# Substitutions in an antibody Fv against the DVL-1 DIX domain

The target was the DIX domain of human dishevelled homolog DVL-1.

Target sequence: MAETKIIYHMDEEETPYLVKLPVAPERVTLADFKNVLSNRPVHAYKFFFKSMDQDFGVVKEEIFDDNAKLPCFNGRVVSWLVLAE

Starting Fv, numbered sequentially along each chain: VH: QVQLVQSGAEVKKPGASVKVSCKASGYTDTDGASHWVRQAPGQGLEWMGYINLADGETKYHQNFKDRVTMTRDTSISTAYMELSRLRSDDTAVYYCARMAEDDYYSVVFEYWGQGTTVTVSS VL: DIVMSQSPSSLSASVGDRVTITCKSSQSVYDSFFKKNLLAWYQQKPGKSPKLLIYWASTRASGVPDRFSGSGSGTDFTLTISSLQPEDFATYYCQQDYGRLTFGQGTKLEIK

In silico complex, binder last:
């Protein structure tokens, strides 16, 4: 079964978390990620994703659109959740 | 133990294409990025681009994006790099390279293929 | 693109010598969000593929002997071999991954 592994960091916490989603990497969306975080106040956070930009190299890309496909970095989705306020 | 094994040396004429393969073995998970780096004779290293084996996404250096195509066959853990419209200054050793399986923070290459020599001459 | 300039271009040294190679980037490669200098060093022997020595400016890769160390931050970086061995004859490259990947031009180390 296809799965996507997401490594995410909360705020300034040193140790990241790992979640696994039963969604293929080519189809995984922000909504899918938020769904596995249902016990967290996801509306309070901005979601940044590690990606490689053609012009600027490795960047942290903010994604707002729940339907947006999440970028992978070396086979994993790497994310930072940052309090919006 | 992780190994990257590349296809053999190629001799090509200007204007032709070359397709180099890179088979990965020893990985727990085959979904990482396969990078390509070339080295002309007596020269340094030049990054060309990568393909994510997980989702097939590619990123190419601007210098190659009109001539390079990277593809994958996940059923045999193999990445491919094809360079078209070859010129004599494309003569180089072409390496595939991969990050450590558990490295998600830096693009540094723990694993390298043995290199594929491509010679372009009239 | 970020230009990586190495110095010297080549040098000769004897077994047992302390050797220092420098790498200067055209802009800082320190990532304040990740809190790391995104700088690596590779060794390449003639006819062989490159071998990773150091990443994050100062962290030794697995299996790399203690005589290899990296230091520096921002734009100025140094690879040091504390006691040169015969097998250290090679060309050394720095690499940054702060932006689009670029390598230094290389420093060739010859054993006298």
């Amino acid at each position: 079964m296809a799965e996507t592994k997401i490594i995410y960091h909360m705020d300034e916490e040193e140790t990241p978390y790992l979640v696994k989603l039963p969604v293929a990497p080519e189809r995984v969306t922000l909504a899918d990620f938020k769904n596995v975080l249902s016990n967290r106040p996801v509306h309070a956070y901005k979601f940044f994703f590690k990606s490689m930009d053609q012009d600027f190299g490795v960047v942290k890309e903010e994604i707002f659109d729940d339907n947006a496909k999440l970028p992978c970095f070396n086979g994993r989705v790497v994310s930072w959740l940052v309090l919006a306020e | 133990q992780v190994q990257l094994v590349q296809s053999g040396a190629e001799v090509k004429k200007p204007g032709a294409s070359v397709k180099v393969s890179c088979k990965a073995s020893g990985y727990t998970d085959t979904d990482g990025a396969s990078h390509w780096v070339r080295q002309a004779p007596g020269q340094g290293l030049e990054w060309m681009g990568y393909i994510n084996l997980a989702d097939g996404e590619t990123k190419y250096h601007q210098n190659f994006k009109d001539r390079v195509t990277m593809t994958r066959d996940t059923s045999i853990s193999t990445a491919y790099m094809e360079l078209s419209r070859l010129r004599s200054d494309d003569t180089a050793v072409y390496y595939c390279a991969r990050m450590a399986e558990d490295d998600y923070y830096s693009v540094v290459f723990e694993y390298w293929g043995q290199g594929t020599t491509v010679t372009v001459s009239s | 693109d970020i230009v990586m300039s190495q110095s010297p271009s080549s040098l000769s040294a004897s077994v047992g010598d302390r050797v220092t190679i420098t790498c200067k980037s055209s802009q800082s490669v320190y990532d304040s969000f990740f809190k790391k200098n995104l700088l690596a060093w590779y060794q390449q022997k003639p006819g062989k593929s490159p071998k990773l020595l150091i990443y994050w400016a100062s962290t030794r890769a697995s299996g790399v002997p203690d005589r290899f160390s990296g230091s520096g931050s921002g734009t100025d970086f140094t690879l040091t071999i504390s006691s040169l061995q015969p097998e250290d004859f090679a060309t050394y490259y720095c690499q940054q991954d702060y932006g689009r990947l670029t390598f230094g031009q290389g420093t060739k180390l010859e054993i006298k």

All structures and binding effects were model predictions, and experiments might show otherwise.

## Heavy-chain A54G and M99T

The variant combining heavy-chain A54G and M99T was predicted to bind more tightly than the starting design and became the incumbent. M99 had rested against target F73 and N74, whereas T99 hydrogen-bonded to N74. G54 only grazed target P25, where alanine had packed, and nearby hydrogen bonds rearranged. A small hydroxyl side chain may suit the asparagine amide, but neither substitution was tested alone.

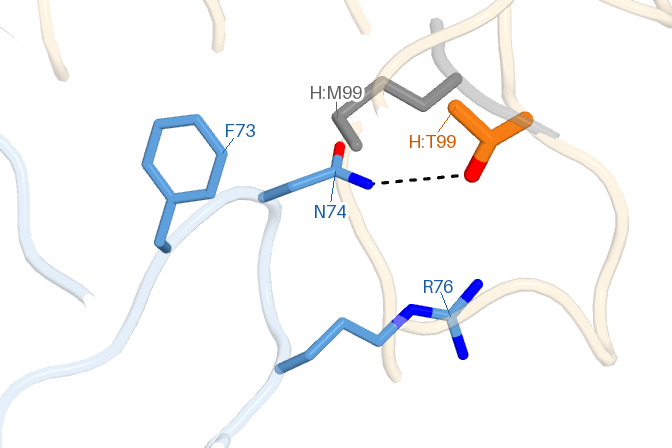
Heavy-chain M99T beside target F73, N74 and R76, with the old side chain in gray, the new one in orange and target residues in blue. Only one of the repeated predictions is pictured each time, with dashes for its possible hydrogen bonds; the text follows the consensus of the predictions, so the two can differ.

## Heavy-chain D29L and Y104Q

Together, heavy-chain D29L and Y104Q were predicted to be strongly deleterious. In the incumbent, D29 formed a salt bridge with target K5, and Y104 lay against target I7, R76 and V78. The variant could not be placed reliably on the target, so its contacts were unknown. Losing the charge, the ring or both could have been responsible.

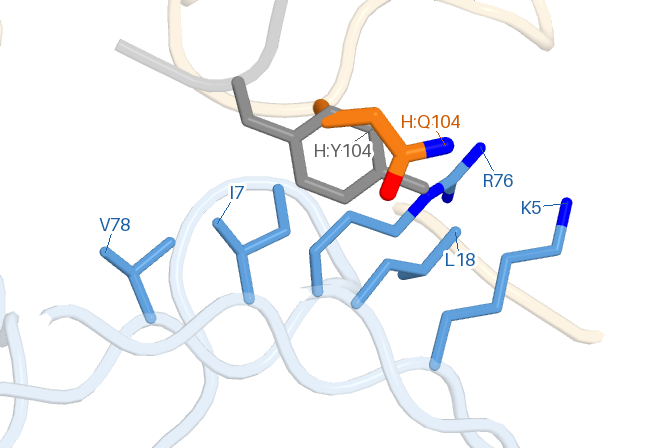
Heavy-chain Y104Q with target K5, I7, L18, R76 and V78.

## Heavy-chain Y50H

Heavy-chain Y50H was predicted to be neutral and was not retained. Tyrosine had leaned on target N74 and hydrogen-bonded to its backbone, while histidine made only marginal contact there. That hydrogen bond therefore appeared dispensable, at least with a smaller aromatic ring in place.

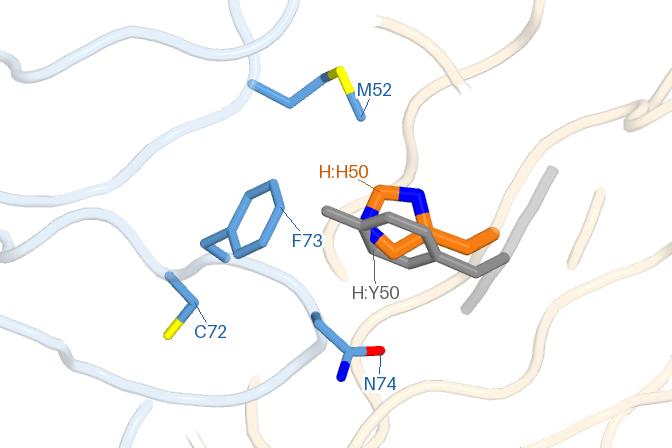
Heavy-chain Y50H near target M52, C72, F73 and N74.

## Heavy-chain K59L and T99N

With heavy-chain K59L and T99N, the Fv was predicted to bind more weakly. L59 lay along target M52, D53 and Q54 but lacked lysine's hydrogen bond to the M52 backbone. N99 merely brushed target N74, to which threonine had hydrogen-bonded. Either polar loss might have outweighed the added packing.

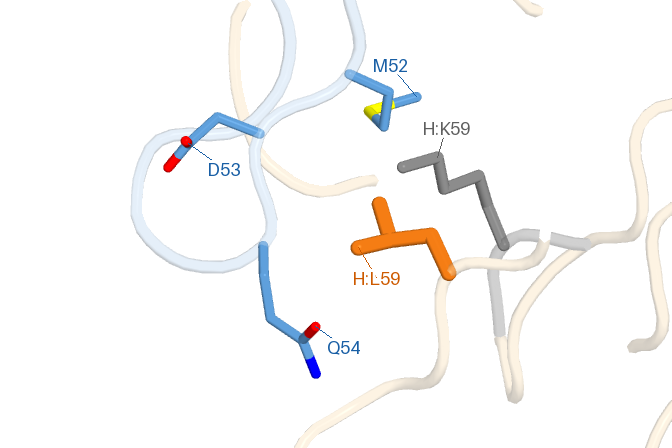
Heavy-chain K59L alongside target M52, D53 and Q54.

## Heavy-chain N52L and V107A

Pairing heavy-chain N52L with V107A left predicted binding about the same, and the incumbent stood. L52 gave up asparagine's hydrogen bond to the target G75 backbone, and A107 kept valine's contact with target F73 but not N74. New packing of heavy-chain Y105 against target K50 and W80 may have offset these losses.

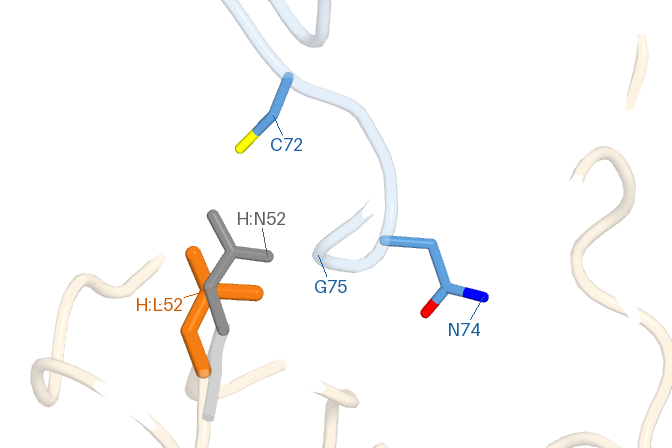
Heavy-chain N52L with target C72, N74 and G75.

## Heavy-chain G54V and S106G

The heavy-chain G54V and S106G variant was predicted to bind far more weakly. G54 had sat at the edge of target P25 and E26, and S106 at the edge of target N74. No dependable binding geometry emerged for the variant. A branched valine might have strained CDR-H2, or glycine might have loosened CDR-H3, but the light original contacts did not explain the result.

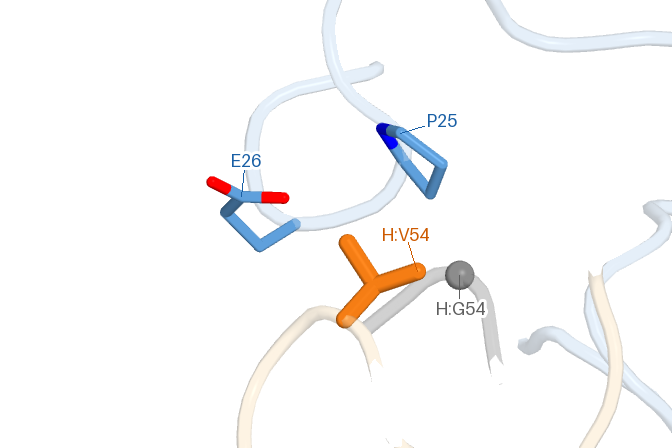
Heavy-chain G54V next to target P25 and E26.

## Heavy-chain Y105E

A deleterious effect was predicted for heavy-chain Y105E. This CDR-H3 tyrosine had contacted target H9 and used its backbone to hydrogen-bond to target K50. Glutamate kept only a faint contact with K50, suggesting that a negative charge could not replace the ring even near a lysine.

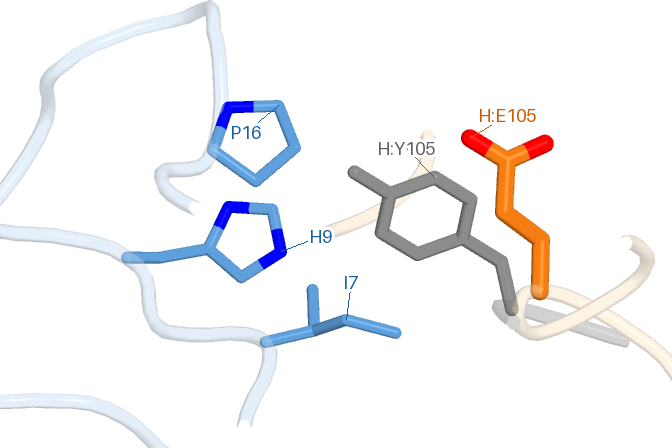
Heavy-chain Y105E with target I7, H9 and P16.

## Heavy-chain V108T

Heavy-chain V108T was predicted to be slightly beneficial and was carried forward. Neither residue at this CDR-H3 position made lasting contact with the target. Threonine is similar to valine in shape but more polar, and the contacts did not account for the small gain.

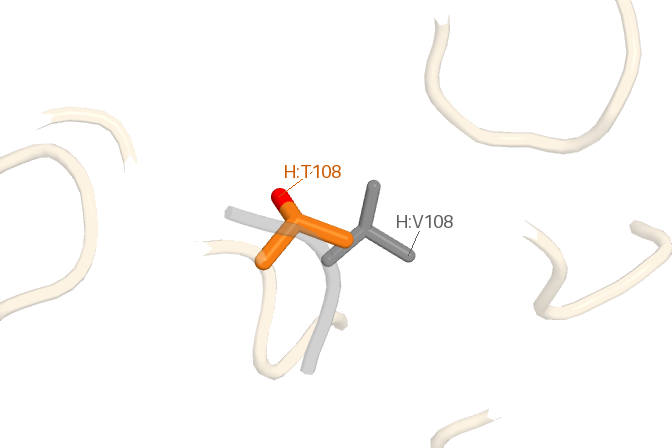
Heavy-chain V108T, with no target residue close enough to be drawn.

## Heavy-chain Y50N

The variant carrying heavy-chain Y50N was predicted to bind more weakly. Tyrosine's packing and hydrogen bond at target N74 disappeared, and asparagine found no consistent partner. Neighboring heavy-chain N52 also lost its hold on target G75. Since histidine had been tolerated, this CDR-H2 position seemed to favor a ring.

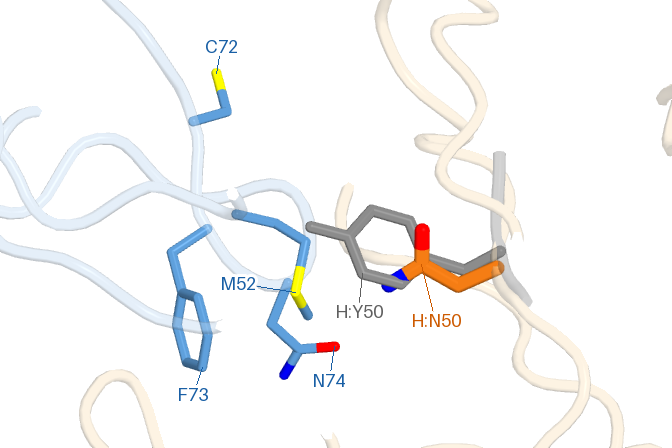
Heavy-chain Y50N near target M52, C72, F73 and N74.

## Heavy-chain L53F and light-chain F34E

With heavy-chain L53F and light-chain F34E, the Fv was predicted to bind more tightly, and both entered the incumbent. Light-chain F34 had rested on target H9 and W80. E34 stayed against W80 and formed salt bridges with target K50 and K60, whereas heavy-chain position 53 made no persistent contact before or after. Charge pairing with the lysines was the likelier explanation, although F34E was not isolated.

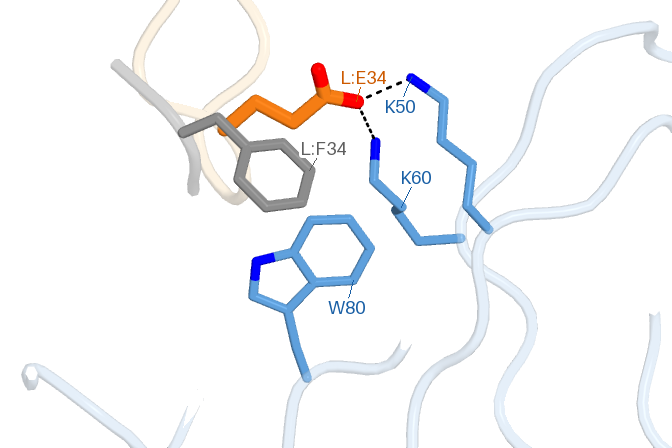
Light-chain F34E with target K50, K60 and W80, the old binder superimposed on the new pose.

## Light-chain V29I

Light-chain V29I was predicted to be neutral and was not adopted. Neither valine nor the slightly larger isoleucine engaged the target consistently from this CDR-L1 position. Elsewhere, heavy-chain K65 gained a salt bridge to target D55, while heavy-chain D55 lost its bridge to target K69.

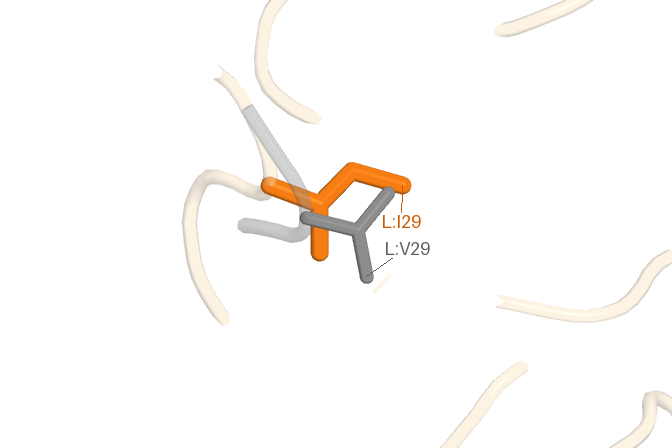
Light-chain V29I, with no target residue near enough to be shown.

## Heavy-chain D55I and Y104D

The combination of heavy-chain D55I and Y104D was predicted to be deleterious. I55 remained against target E26 but lost aspartate's salt bridge to target K69. D104 still contacted target I7 and R76, exchanging tyrosine's hydrogen bond to R76 for a salt bridge. That charge pair may have been a poor replacement for a broad aromatic surface, though D55I could also have contributed.

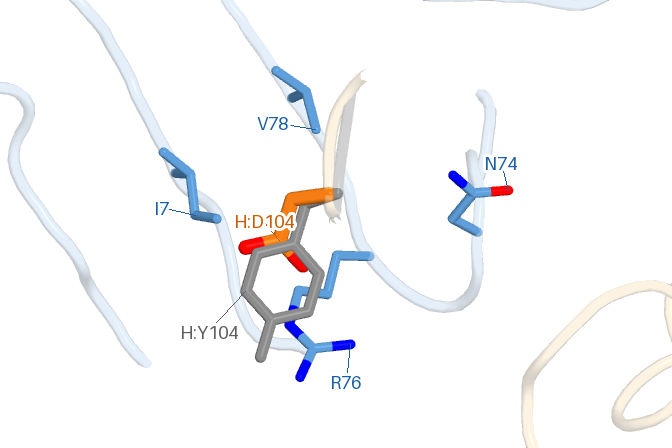
Heavy-chain Y104D among target I7, N74, R76 and V78.

## Light-chain D97L and G99M

Much weaker binding was predicted for light-chain D97L with G99M, both in CDR-L3. G99 had shared a main-chain hydrogen bond with target V58, which D97 lightly touched. M99 instead met target M52 and G57, and L97 skimmed target M52 and F73. The Fv shifted, and heavy-chain Y50 and K59 lost their packing against target M52. The added hydrophobic bulk may not have fitted the earlier arrangement.

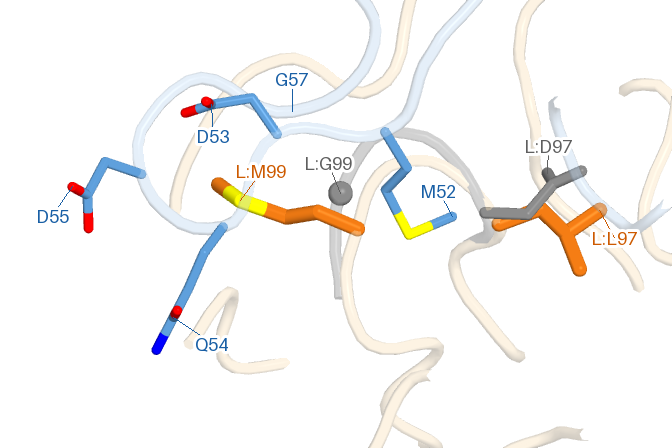
Light-chain G99M and D97L with target M52, D53, Q54, D55 and G57, the old binder superimposed on the new pose.

## Heavy-chain Y104E and light-chain G99R

The Fv bearing heavy-chain Y104E and light-chain G99R was predicted to bind more weakly. Like aspartate, E104 kept tyrosine's contacts with target I7 and R76 and formed a salt bridge to R76. R99 replaced glycine's main-chain bond with a side-chain hydrogen bond to the target V58 backbone. The result again fitted a preference for tyrosine at heavy-chain 104, without isolating it.

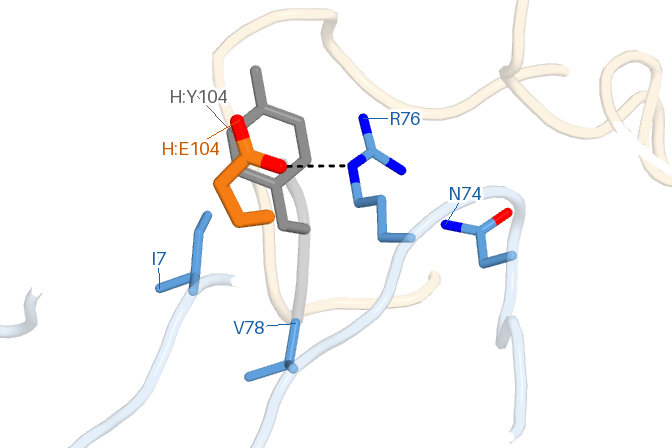
Heavy-chain Y104E among target I7, N74, R76 and V78.

## Heavy-chain G54S and light-chain G99R

Heavy-chain G54S and light-chain G99R were jointly predicted to be neutral, leaving the incumbent in place. S54 reached target P25, whereas glycine had only brushed target E26. R99 lay against target F56, without glycine's bond to target V58. Unless serine masked a cost, arginine was tolerated, which pointed toward heavy-chain Y104E as the liability in the preceding variant.

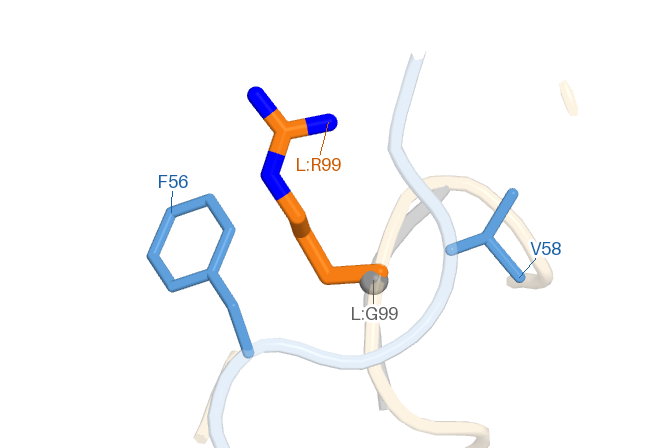
Light-chain G99R beside target F56 and V58.

## Heavy-chain Y105Q

On its own, heavy-chain Y105Q was predicted to be strongly deleterious. In this incumbent, tyrosine nestled against target H9, V78 and W80 and hydrogen-bonded to H9. Glutamine preserved only the hydrogen bond from its backbone to target K50. As with glutamate, a flexible polar side chain apparently could not cover this largely aromatic and aliphatic patch.

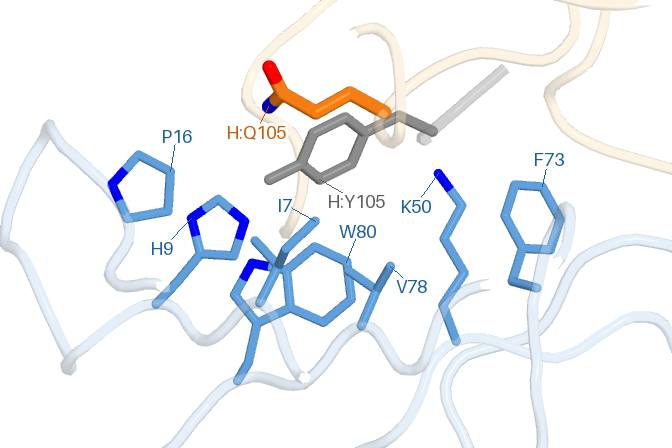
Heavy-chain Y105Q with target residues including H9, K50, V78 and W80.

## Heavy-chain D55L

The heavy-chain D55L variant was predicted to bind slightly more tightly and replaced the incumbent. Leucine maintained the contact with target E26 while giving up the salt bridge to target K69. Removing a negative charge beside E26 may have more than repaid that loss. By analogy, the earlier D55I and Y104D variant had probably suffered mainly from Y104D.

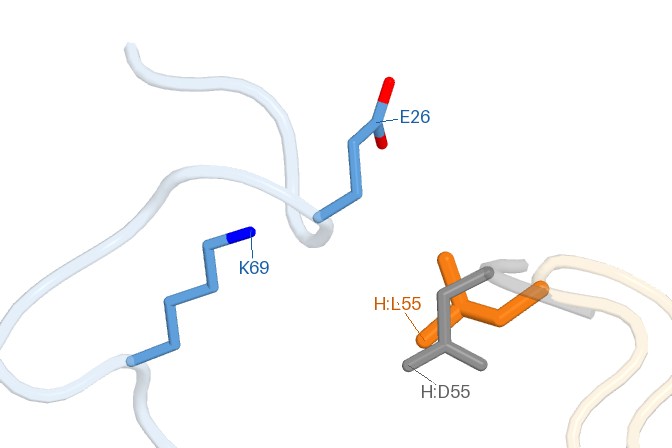
Heavy-chain D55L with target E26 and K69.

## Light-chain G99F

With light-chain G99F, the Fv was predicted to bind far more weakly. Phenylalanine settled against target F56, glycine's main-chain bond to target V58 was lost, and the heavy-chain Y60 backbone released target Q54. Arginine had made a similar exchange of V58 for F56 in a neutral variant, so losing the V58 bond seemed an insufficient explanation. Together with the G99M variant, the result suggested that hydrophobic bulk was poorly accommodated here.

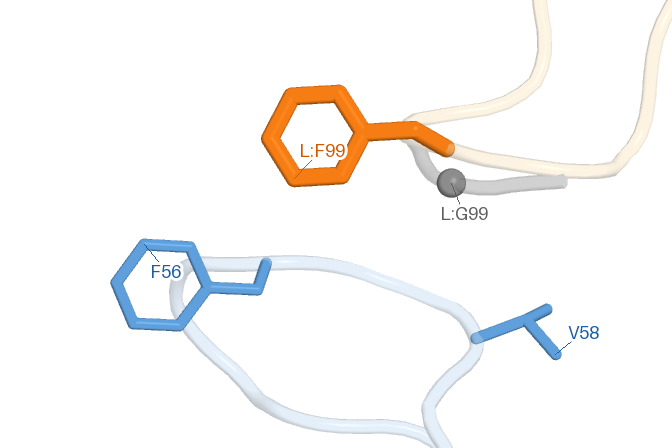
Light-chain G99F beside target F56 and V58.

## The final design and what the predictions favored

The best design carried heavy-chain L53F, A54G, D55L, M99T and V108T with light-chain F34E. It was predicted to bind far more tightly than the starting Fv, and its interface was modelled with confidence.

Final Fv: VH: QVQLVQSGAEVKKPGASVKVSCKASGYTDTDGASHWVRQAPGQGLEWMGYINFGLGETKYHQNFKDRVTMTRDTSISTAYMELSRLRSDDTAVYYCARTAEDDYYSVTFEYWGQGTTVTVSS VL: DIVMSQSPSSLSASVGDRVTITCKSSQSVYDSFEKKNLLAWYQQKPGKSPKLLIYWASTRASGVPDRFSGSGSGTDFTLTISSLQPEDFATYYCQQDYGRLTFGQGTKLEIK

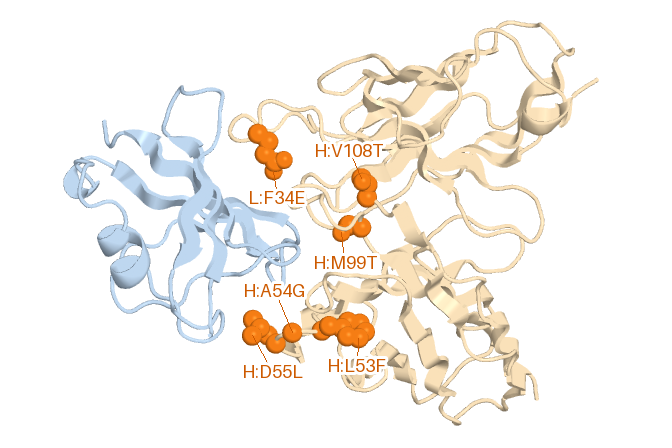
The whole final complex, with the target in pale blue, the binder in pale orange and side chains that differ from the start as orange spheres.

The predictions favored an aromatic center in heavy-chain CDR-H3. The clearest case was Y105, against target H9, V78 and W80. Y104, against target I7 and R76, also appeared important, although it was only replaced in pairs. Nearby, heavy-chain V107 met target F73, and the heavy-chain D103 and S106 backbones hydrogen-bonded to target N74. Heavy-chain position 50, finally against target M52, did better with tyrosine or histidine than with asparagine.

Around that center, the favored design matched the target's charges. Light-chain E34 paired with target K50 and K60, light-chain D31 with target K60, light-chain K35 with target E12, and heavy-chain D29 with target R76. Light-chain F33 added packing against target F48 and W80. Beside the acidic target E26, leucine was slightly preferred to aspartate at heavy-chain 55.

Paired substitutions gave more tentative support to glycine or serine at heavy-chain 54 and threonine at heavy-chain 99. Glycine remained the safest choice at light-chain 99, next to the target V58 backbone. The changes the predictions most consistently argued against were bulky hydrophobic residues at that position and acidic or amide side chains in place of the interface tyrosines.